Edits to a minibinder against YegP

The target is UPF0339 protein YegP: MALGHYEIKKAKNGQYHFNLKASNGEIILSSEMYASKASAENGIASVQSNSPQESQYELKHNTKNEPYFVLKAKNHQVIGVSESYSSPTAAKNGIASVMKNGLSTVIKDLTL

The starting design is a 70-residue minibinder: QKKKKKNSAASKRAENKMMKLIEEIEKGGFNPERDFERLEDFKEKYGNDLDMDDYNEFAEFSIMVYRAYR

The two are predicted to dock like this:
Amino acid sequence: MALGHYEIKKAKNGQYHFNLKASNGEIILSSEMYASKASAENGIASVQSNSPQESQYELKHNTKNEPYFVLKAKNHQVIGVSESYSSPTAAKNGIASVMKNGLSTVIKDLTL
Amino acid sequence: QKKKKKNSAASKRAENKMMKLIEEIEKGGFNPERDFERLEDFKEKYGNDLDMDDYNEFAEFSIMVYRAYR
């Protein structure tokens, strides 16, 4: 079973962020912006370590009542946010996907 | 009045500034480079003053903004 990968990008304002992609290329978790690449890399490590633990996810609804989820570190800080889904079942499948793909050690640095 | 020397005043100021920034981005014209910078600048200046619930709200909003302009 193929795993996805992380991508580190540099935004036009010079800040860094990462996305976790599934093997089909869909982005399944996105990070906040970081001032440095090192901070984005630390964020990836935090996702790698927390993503296998179902207890670190929280299912939420946006103002349009669309489900999404967040992944939290042990200190309860949000370290990643999903896209919105069409149903709670789809969001739960997204959680399972992040639990699997977050284990990936493949990081593509698109800032080089 | 000494019980007010907790960080509650700093936390309330940070929350108020966060809410104002969110409102400005939601109402303002599109400018992704400016909006990304304002969000990070807020995080650097006030992020440590936010309690965890407010910090998470800020982070979730920031990520949704970044996705919308992707």
């Amino acid at each position: 079973m193929a795993l996805g990968h992380y991508e580190i990008k540099k935004a036009k304002n010079g800040q860094y962020h990462f996305n976790l992609k599934a093997s089909n290329g869909e982005i399944i978790l996105s990070s906040e912006m970081y001032a440095s690449k090192a901070s984005a890399e630390n964020g990836i490590a935090s996702v790698q370590s927390n993503s296998p633990q179902e207890s670190q996810y929280e299912l939420k609804h946006n103002t349009k009542n669309e489900p999404y989820f967040v992944l939290k570190a042990k200190n309860h800080q949000v370290i990643g946010v999903s896209e919105s889904y069409s149903s709670p079942t789809a969001a739960k499948n997204g959680i399972a996907s992040v639990m699997k793909n977050g284990l990936s050690t493949v990081i593509k640095d698109l800032t080089l | 009045q000494k019980k007010k020397k907790k960080n509650s005043a700093a936390s309330k100021r940070a929350e108020n500034k966060m809410m104002k920034l969110i409102e400005e981005i939601e109402k303002g014209g599109f400018n992704p480079e400016r909006d990304f910078e304002r969000l990070e600048d807020f995080k650097e200046k006030y992020g440590n003053d936010l309690d965890m619930d407010d910090y998470n709200e800020f982070a979730e909003f920031s990520i949704m903004v970044y996705r919308a302009y992707r």

All structures and binding effects here are computed predictions that experiments would still have to confirm.

1. The first trial is K43Y/N56M. K43, in the binder's second helix, forms a salt bridge with target E32 and a hydrogen bond to the backbone of target M33. N56, in the third helix, hydrogen-bonds to the target backbone at H76 and V78. What happens to the predicted favourability of binding? It goes down. The variant cannot be placed reliably, but tyrosine lacks lysine's charge and methionine lacks asparagine's amide, so either loss could be responsible.

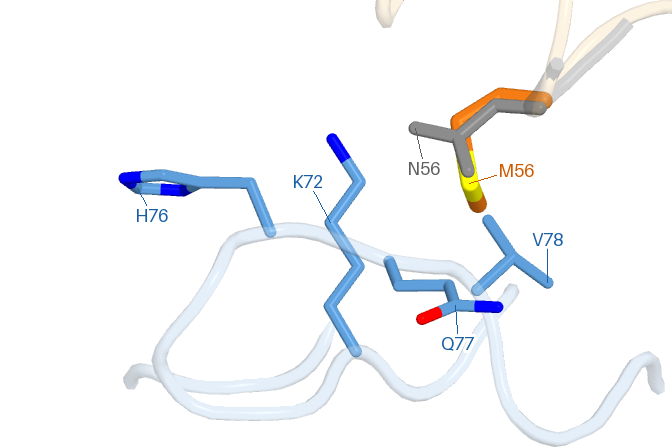
N56M laid onto the earlier pose near target H76, Q77 and V78, with the old side chain gray, the new one orange and target residues blue. Here and below, any dashes link polar atoms that lie close in one sampled model; some don't hold up in repeat predictions, and the text doesn't count them.

2. Next comes M52Y/M64V, both in the third helix. M52 rests against target H76 and Q77, and M64 against target Y68. Where is this variant predicted to land relative to the best design so far, still the starting one? Below it. Its pose is uncertain. Flexible methionine may fit these surfaces better than a rigid ring or a short branch.

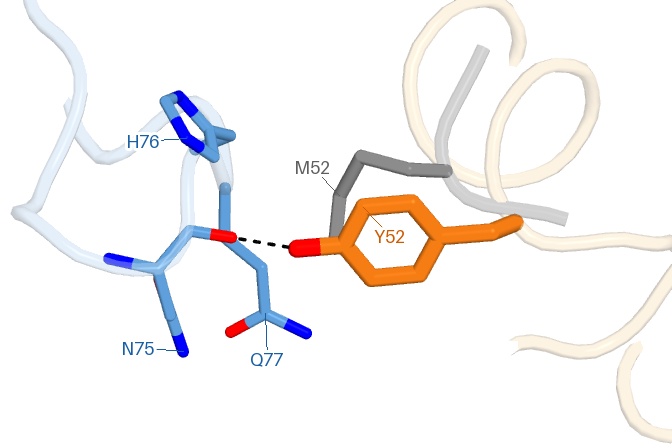
M52Y beside target N75, H76 and Q77.

3. Now take E33V/Y55F/Y66W/R67Y. E33 grazes target K12, Y55 hydrogen-bonds to target E32, and Y66 lies against target M33. R67 bonds to target S30, E83 and the backbone of V81 and S82. Do these edits weaken predicted binding? Yes, they do. No dependable pose emerges, and although several polar groups disappear, the blame cannot be divided among four edits.

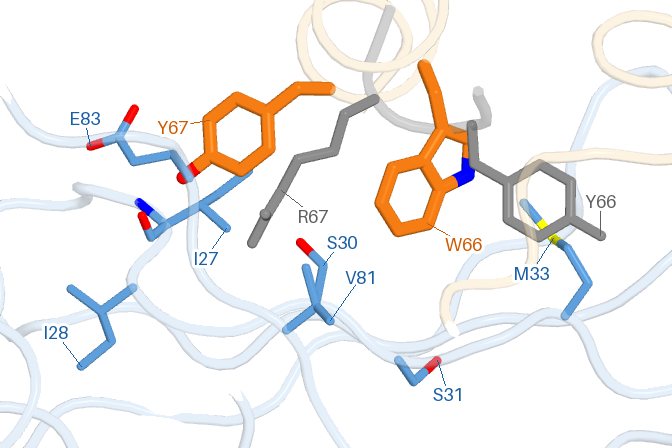
R67Y and Y66W near target S30, M33, V81 and E83.

4. Consider F36I/E60S/I63S/R70F. F36 touches target M33, and R70 target I27. E60 forms a salt bridge with target K60 and a hydrogen bond with target Y68, while I63 covers target S30, S31, E32 and V81. How does the computed favourability of binding respond? It is about the same, and the edits are not kept. The old contacts do not explain this tolerance, and the new pose is too uncertain to help.

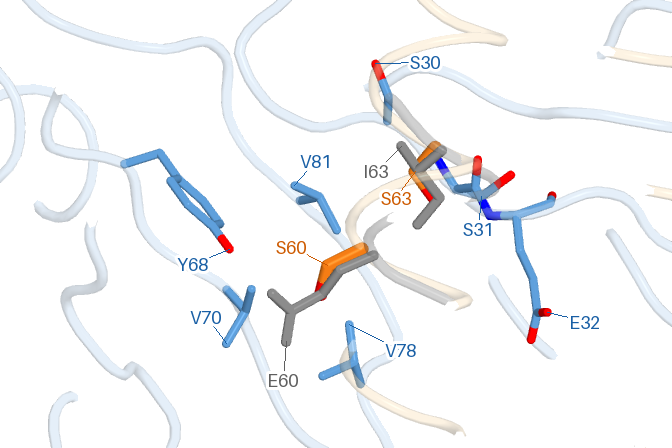
I63S and E60S among target S30, E32, Y68 and V81.

5. In M19E/I63T, M19 sits in the first helix without a lasting target contact, and I63 again covers target S30 to E32 and V81. Where do the predictions place the variant? On par with the starting design, which stays. E19 makes no stable contact, T63 retains target S30 and V81, and binder R67 gains contacts with target I27. A smaller branched side chain seems adequate at 63.

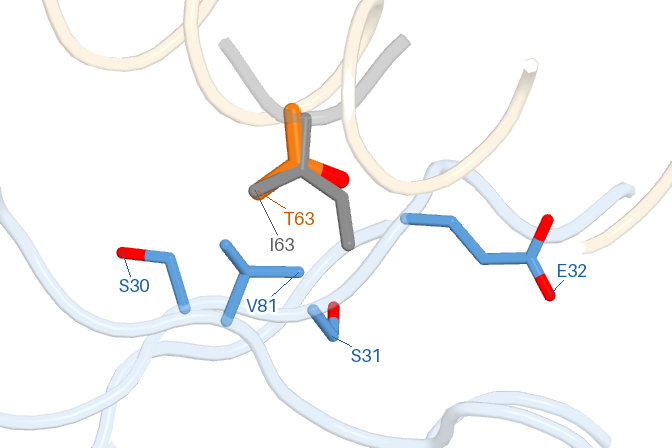
I63T beside target S30, S31, E32 and V81.

6. E33Q/Y55F alters a glutamate that brushes target K12 and a tyrosine that bonds to target E32 and leans on target Q77. Is binding expected to weaken? Yes. There is no trustworthy pose, but phenylalanine lacks the hydroxyl for that bond, and glutamine gives up a charge near a lysine. Both trials containing Y55F fare worse, though both also alter position 33.

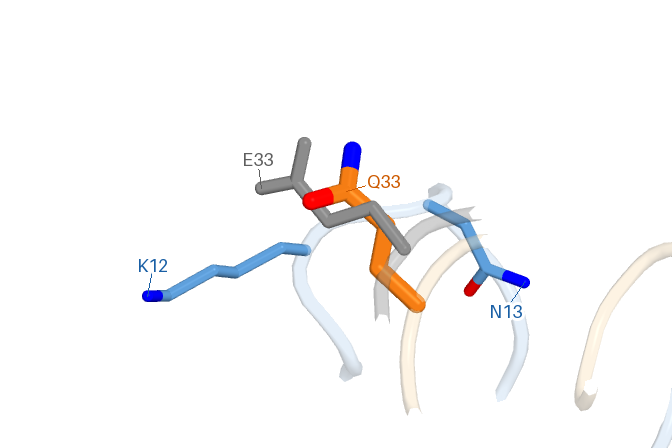
E33Q laid onto the earlier pose near target K12 and N13.

7. K17L/I63V pairs a first-helix lysine that has no regular target contact with the isoleucine over target S30 to E32 and V81. Which way does the predicted favourability move? It goes up, and this becomes the best design so far. V63 keeps target S30, E32 and V81, while L17 makes no stable contact. Valine may fit more comfortably, or leucine may steady the binder's helix; the contacts do not settle it.

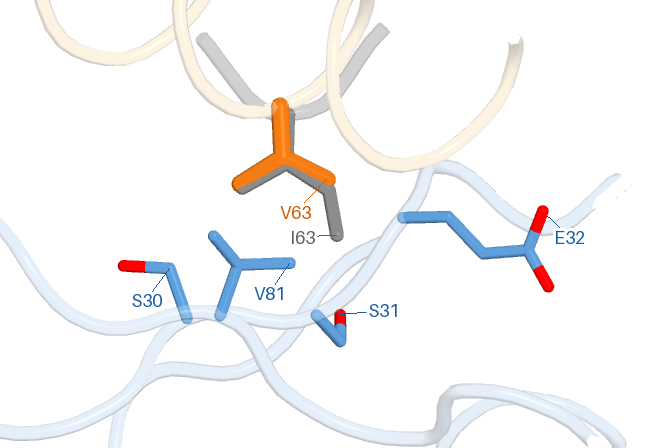
I63V against target S30, S31, E32 and V81.

8. E37F/K43A changes the second helix, where E37 skims target N13 and K43 holds target E32 and the M33 backbone. Where does it land in the predictions? Below the best design so far. Its placement is unreliable. Alanine can make neither of lysine's bonds, and this second setback involving K43 suggests they matter, though neither trial isolates them.

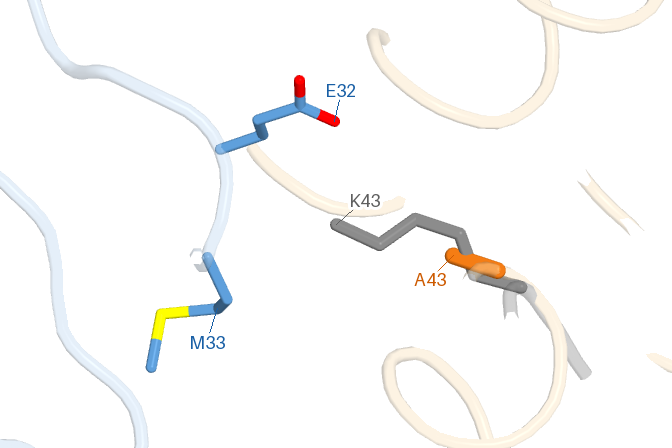
K43A near target E32 and M33.

9. In E40Q/N56D, second-helix E40 lies against target Q15 and M33, and N56 bonds to the target backbone at H76 and V78. Does the pair weaken modelled binding? Yes, greatly. The pose is unresolved, so the reason is an inference: aspartate has nearly asparagine's shape but cannot donate a hydrogen bond to a backbone carbonyl.

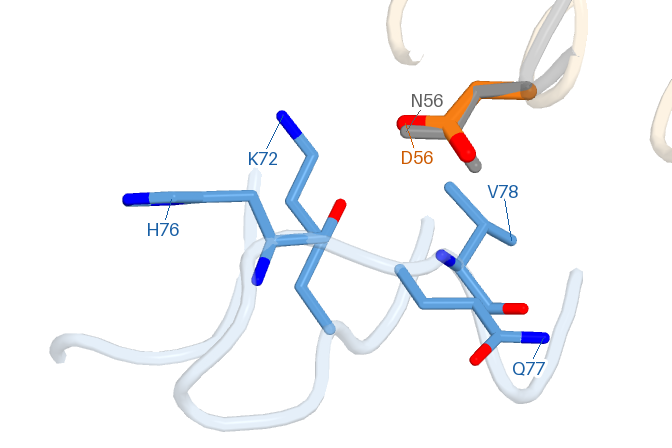
N56D laid onto the earlier pose near target K72, H76, Q77 and V78.

10. Then comes E60D/M64I. E60 reaches target K60, Y68, V70 and V78, and M64 touches target Y68. How is the predicted favourability affected? It falls steeply, and no clear pose is found. Aspartate keeps the charge but shortens the reach, while isoleucine branches close to the backbone. Since serine at 60 is tolerated in trial 4, lost reach alone is an incomplete explanation.

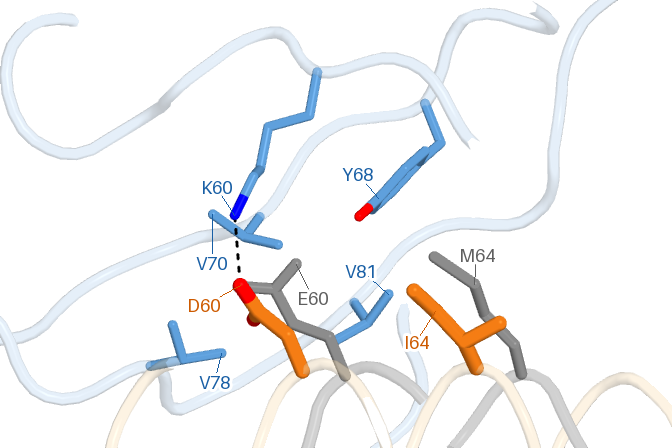
E60D and M64I near target K60, Y68 and V70.

11. R67Q stands alone. In the best design so far, R67 touches target I27 and E83 and hydrogen-bonds to target S30. Where is the variant expected to land? About level, and it is not carried forward. Q67 bonds to the backbone of target S82 instead, suggesting that a neutral polar side chain can serve as well as a charged one.

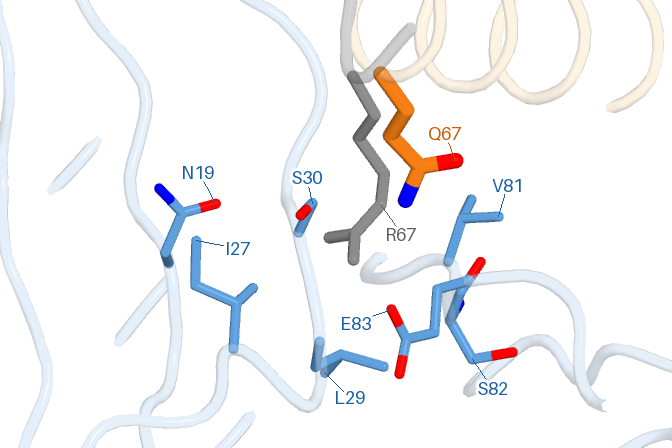
R67Q among target I27, S30, S82 and E83.

12. M52F/R67A replaces the methionine against target H76 and Q77 and the arginine against target I27, S30 and E83. Does predicted binding suffer? Yes, severely. The variant has no reliable pose. Alanine lacks the reach and polarity that arginine and glutamine share, and a ring at 52 may again fit poorly; either could account for the drop.

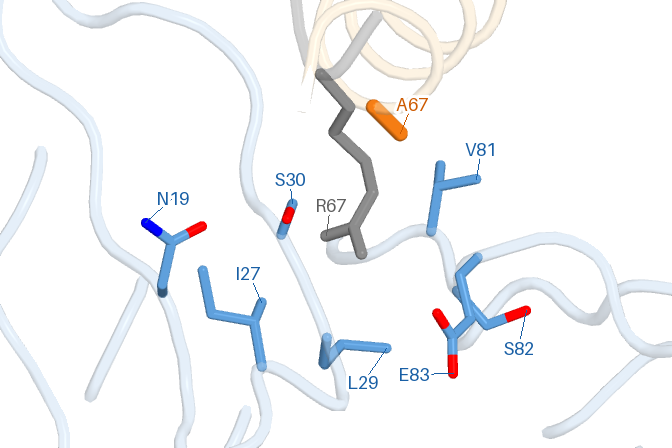
R67A near target I27, S30, S82 and E83.

13. A59V changes a third-helix alanine that only just reaches target E32. What does it do to the computed favourability of binding? It raises it, giving a new best design so far. V59 now sits firmly against target E32. With no other edit present, the gain belongs to valine, whose two extra methyl groups probably fill a small gap.

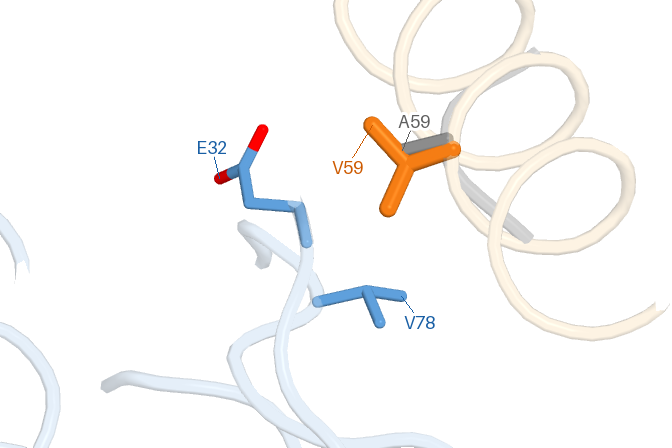
A59V near target E32 and V78.

14. In F36M/E40Q, F36 now only brushes target N13, and E40 lies against target Q15 and M33. Where do the predictions put this pair? Below the best design so far. M36 has no lasting contact, Q40 keeps both partners, and binder R67 gains bonds to the target backbone at V81 and S82. These contacts do not readily explain the decline.

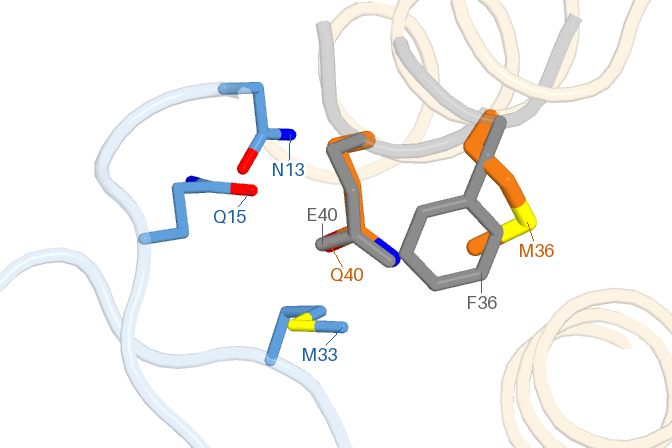
E40Q and F36M near target N13, Q15 and M33.

15. F36L/E60A edits that same phenylalanine by target N13, along with the glutamate bonded to target K60 and Y68. Is modelled binding weakened? It is. L36 makes no stable contact, and A60 touches target Y68 and V81 without either polar bond. Losing those bonds is a plausible cost, though trial 4 shows that a combination lacking both F36 and E60 can hold level.

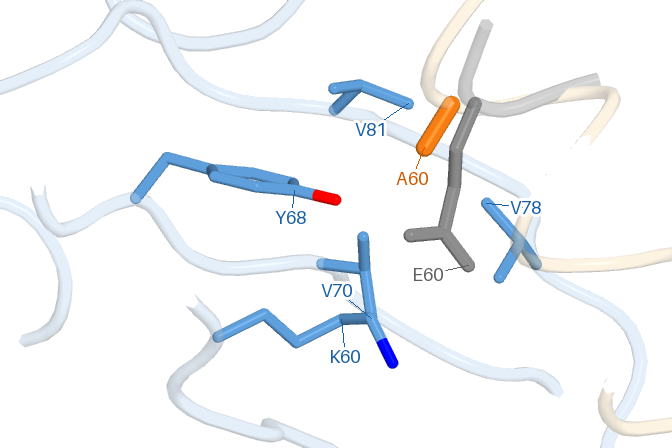
E60A among target K60, Y68, V70 and V81.

16. With M52I/V59M, the outgoing residues touch target H76 and Q77 from position 52, and target E32 from 59. How does the predicted favourability change? It goes down. Both replacements keep the same partners, so any explanation probably lies in shape: isoleucine may be too stiff at 52, or methionine too long at 59.

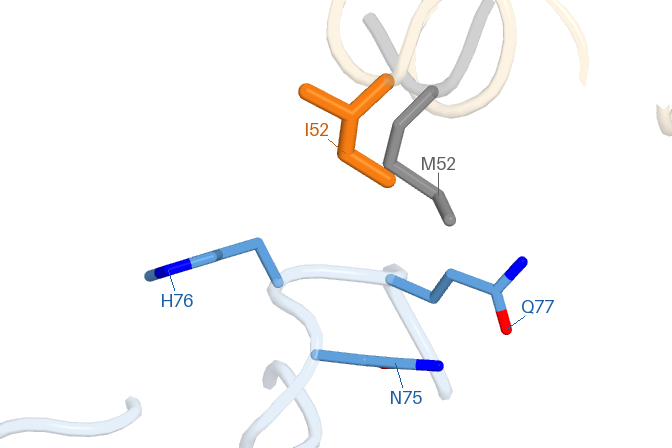
M52I beside target N75, H76 and Q77.

17. E40M/R70Q changes the glutamate against target Q15 and M33 and the terminal arginine that grazes target I27. Where is it predicted to land? Above the best design so far, which it replaces. M40 keeps both partners, Q70 lightly touches target K9 and H17, and binder Y66 gains target A11. A nonpolar side chain may suit target M33 better than glutamate or glutamine does, though R70Q could contribute.

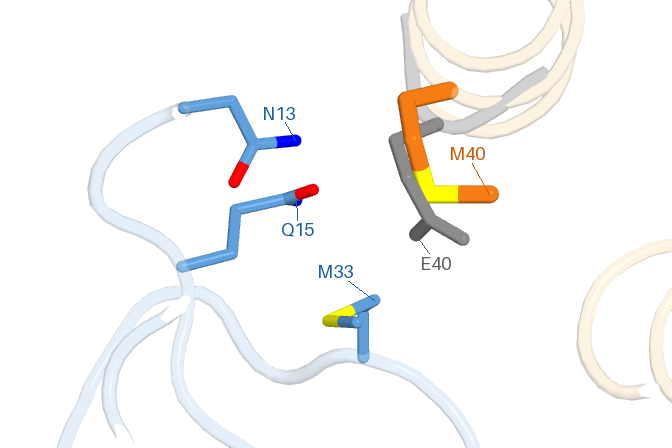
E40M near target N13, Q15 and M33.

18. In A10M/D49Y/Y66R/R67Q, A10 and D49 have no regular target contact. Y66 touches target A11, H17 and M33, while R67 bonds to target S30 and the V81 and S82 backbone and touches E83. Do these edits weaken predicted binding? No, they strengthen it, and all are kept. R66 retains target H17 and M33 and adds a hydrogen bond to the target S31 backbone. Q67 rests on target E83, and M10 and Y49 make no stable contact. The new bond is a plausible source of the gain, but it is not isolated.

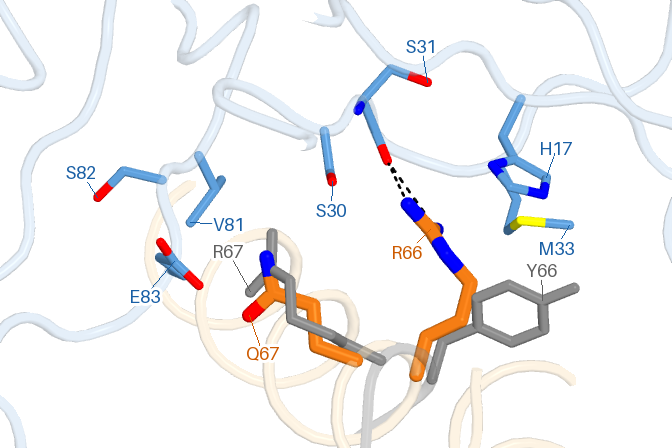
Y66R and R67Q near target H17, S31, M33 and E83.

19. E26N/V63Y changes a first-helix glutamate that hydrogen-bonds to target T63 and the valine against target V81. What becomes of the expected favourability of binding? It drops sharply. N26 loses its contact, while Y63 touches target S30 and V81. The missing bond may matter, and tyrosine may crowd a site that accepts smaller side chains.

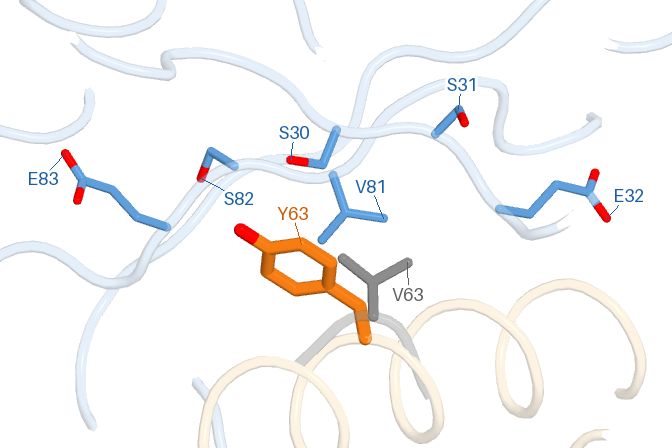
V63Y among target S30, E32, V81 and E83.

The best design overall comes from trial 18 and carries A10M/K17L/E40M/D49Y/A59V/I63V/Y66R/R67Q/R70Q. It is predicted to bind far better than the start, and its modelled interface is confident.

Its sequence is: QKKKKKNSAMSKRAENLMMKLIEEIEKGGFNPERDFERLMDFKEKYGNYLDMDDYNEFVEFSVMVRQAYQ

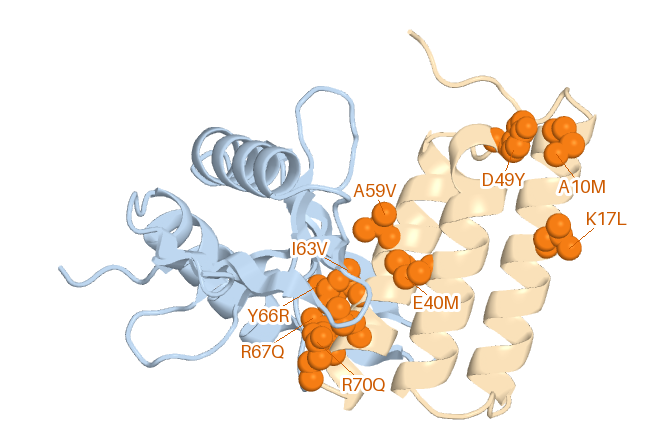
The final complex, with the target pale blue, the binder pale orange and side chains that differ from the start as orange spheres.

So what does YegP want from a binder? The predictions favor a third helix that carries most of the interface, supported by the second. Around target E32 and M33, they favor positively charged K43, the hydroxyl of Y55, compact V59, and nonpolar F36 and M40, with long R66 reaching the target S31 backbone. The target loop from H76 to V78 is best met by the amide of N56 and flexible M52. Acidic E60 pairs with target K60 and Y68, with M64 alongside. Position 63 suits a modest side chain against target V81, and 67 a longer polar one near target E83. At the edges, binder E26 bonds to target T63 and binder E33 to target K12.

The predictions favor avoiding rings at 52 and 63, aspartate at 56 and 60, branching at 64, alanine at 67, and the loss of the polar groups at 26, 43 and 55. These cautions all come from combined edits, so they are less secure than the one isolated predicted gain, valine at 59.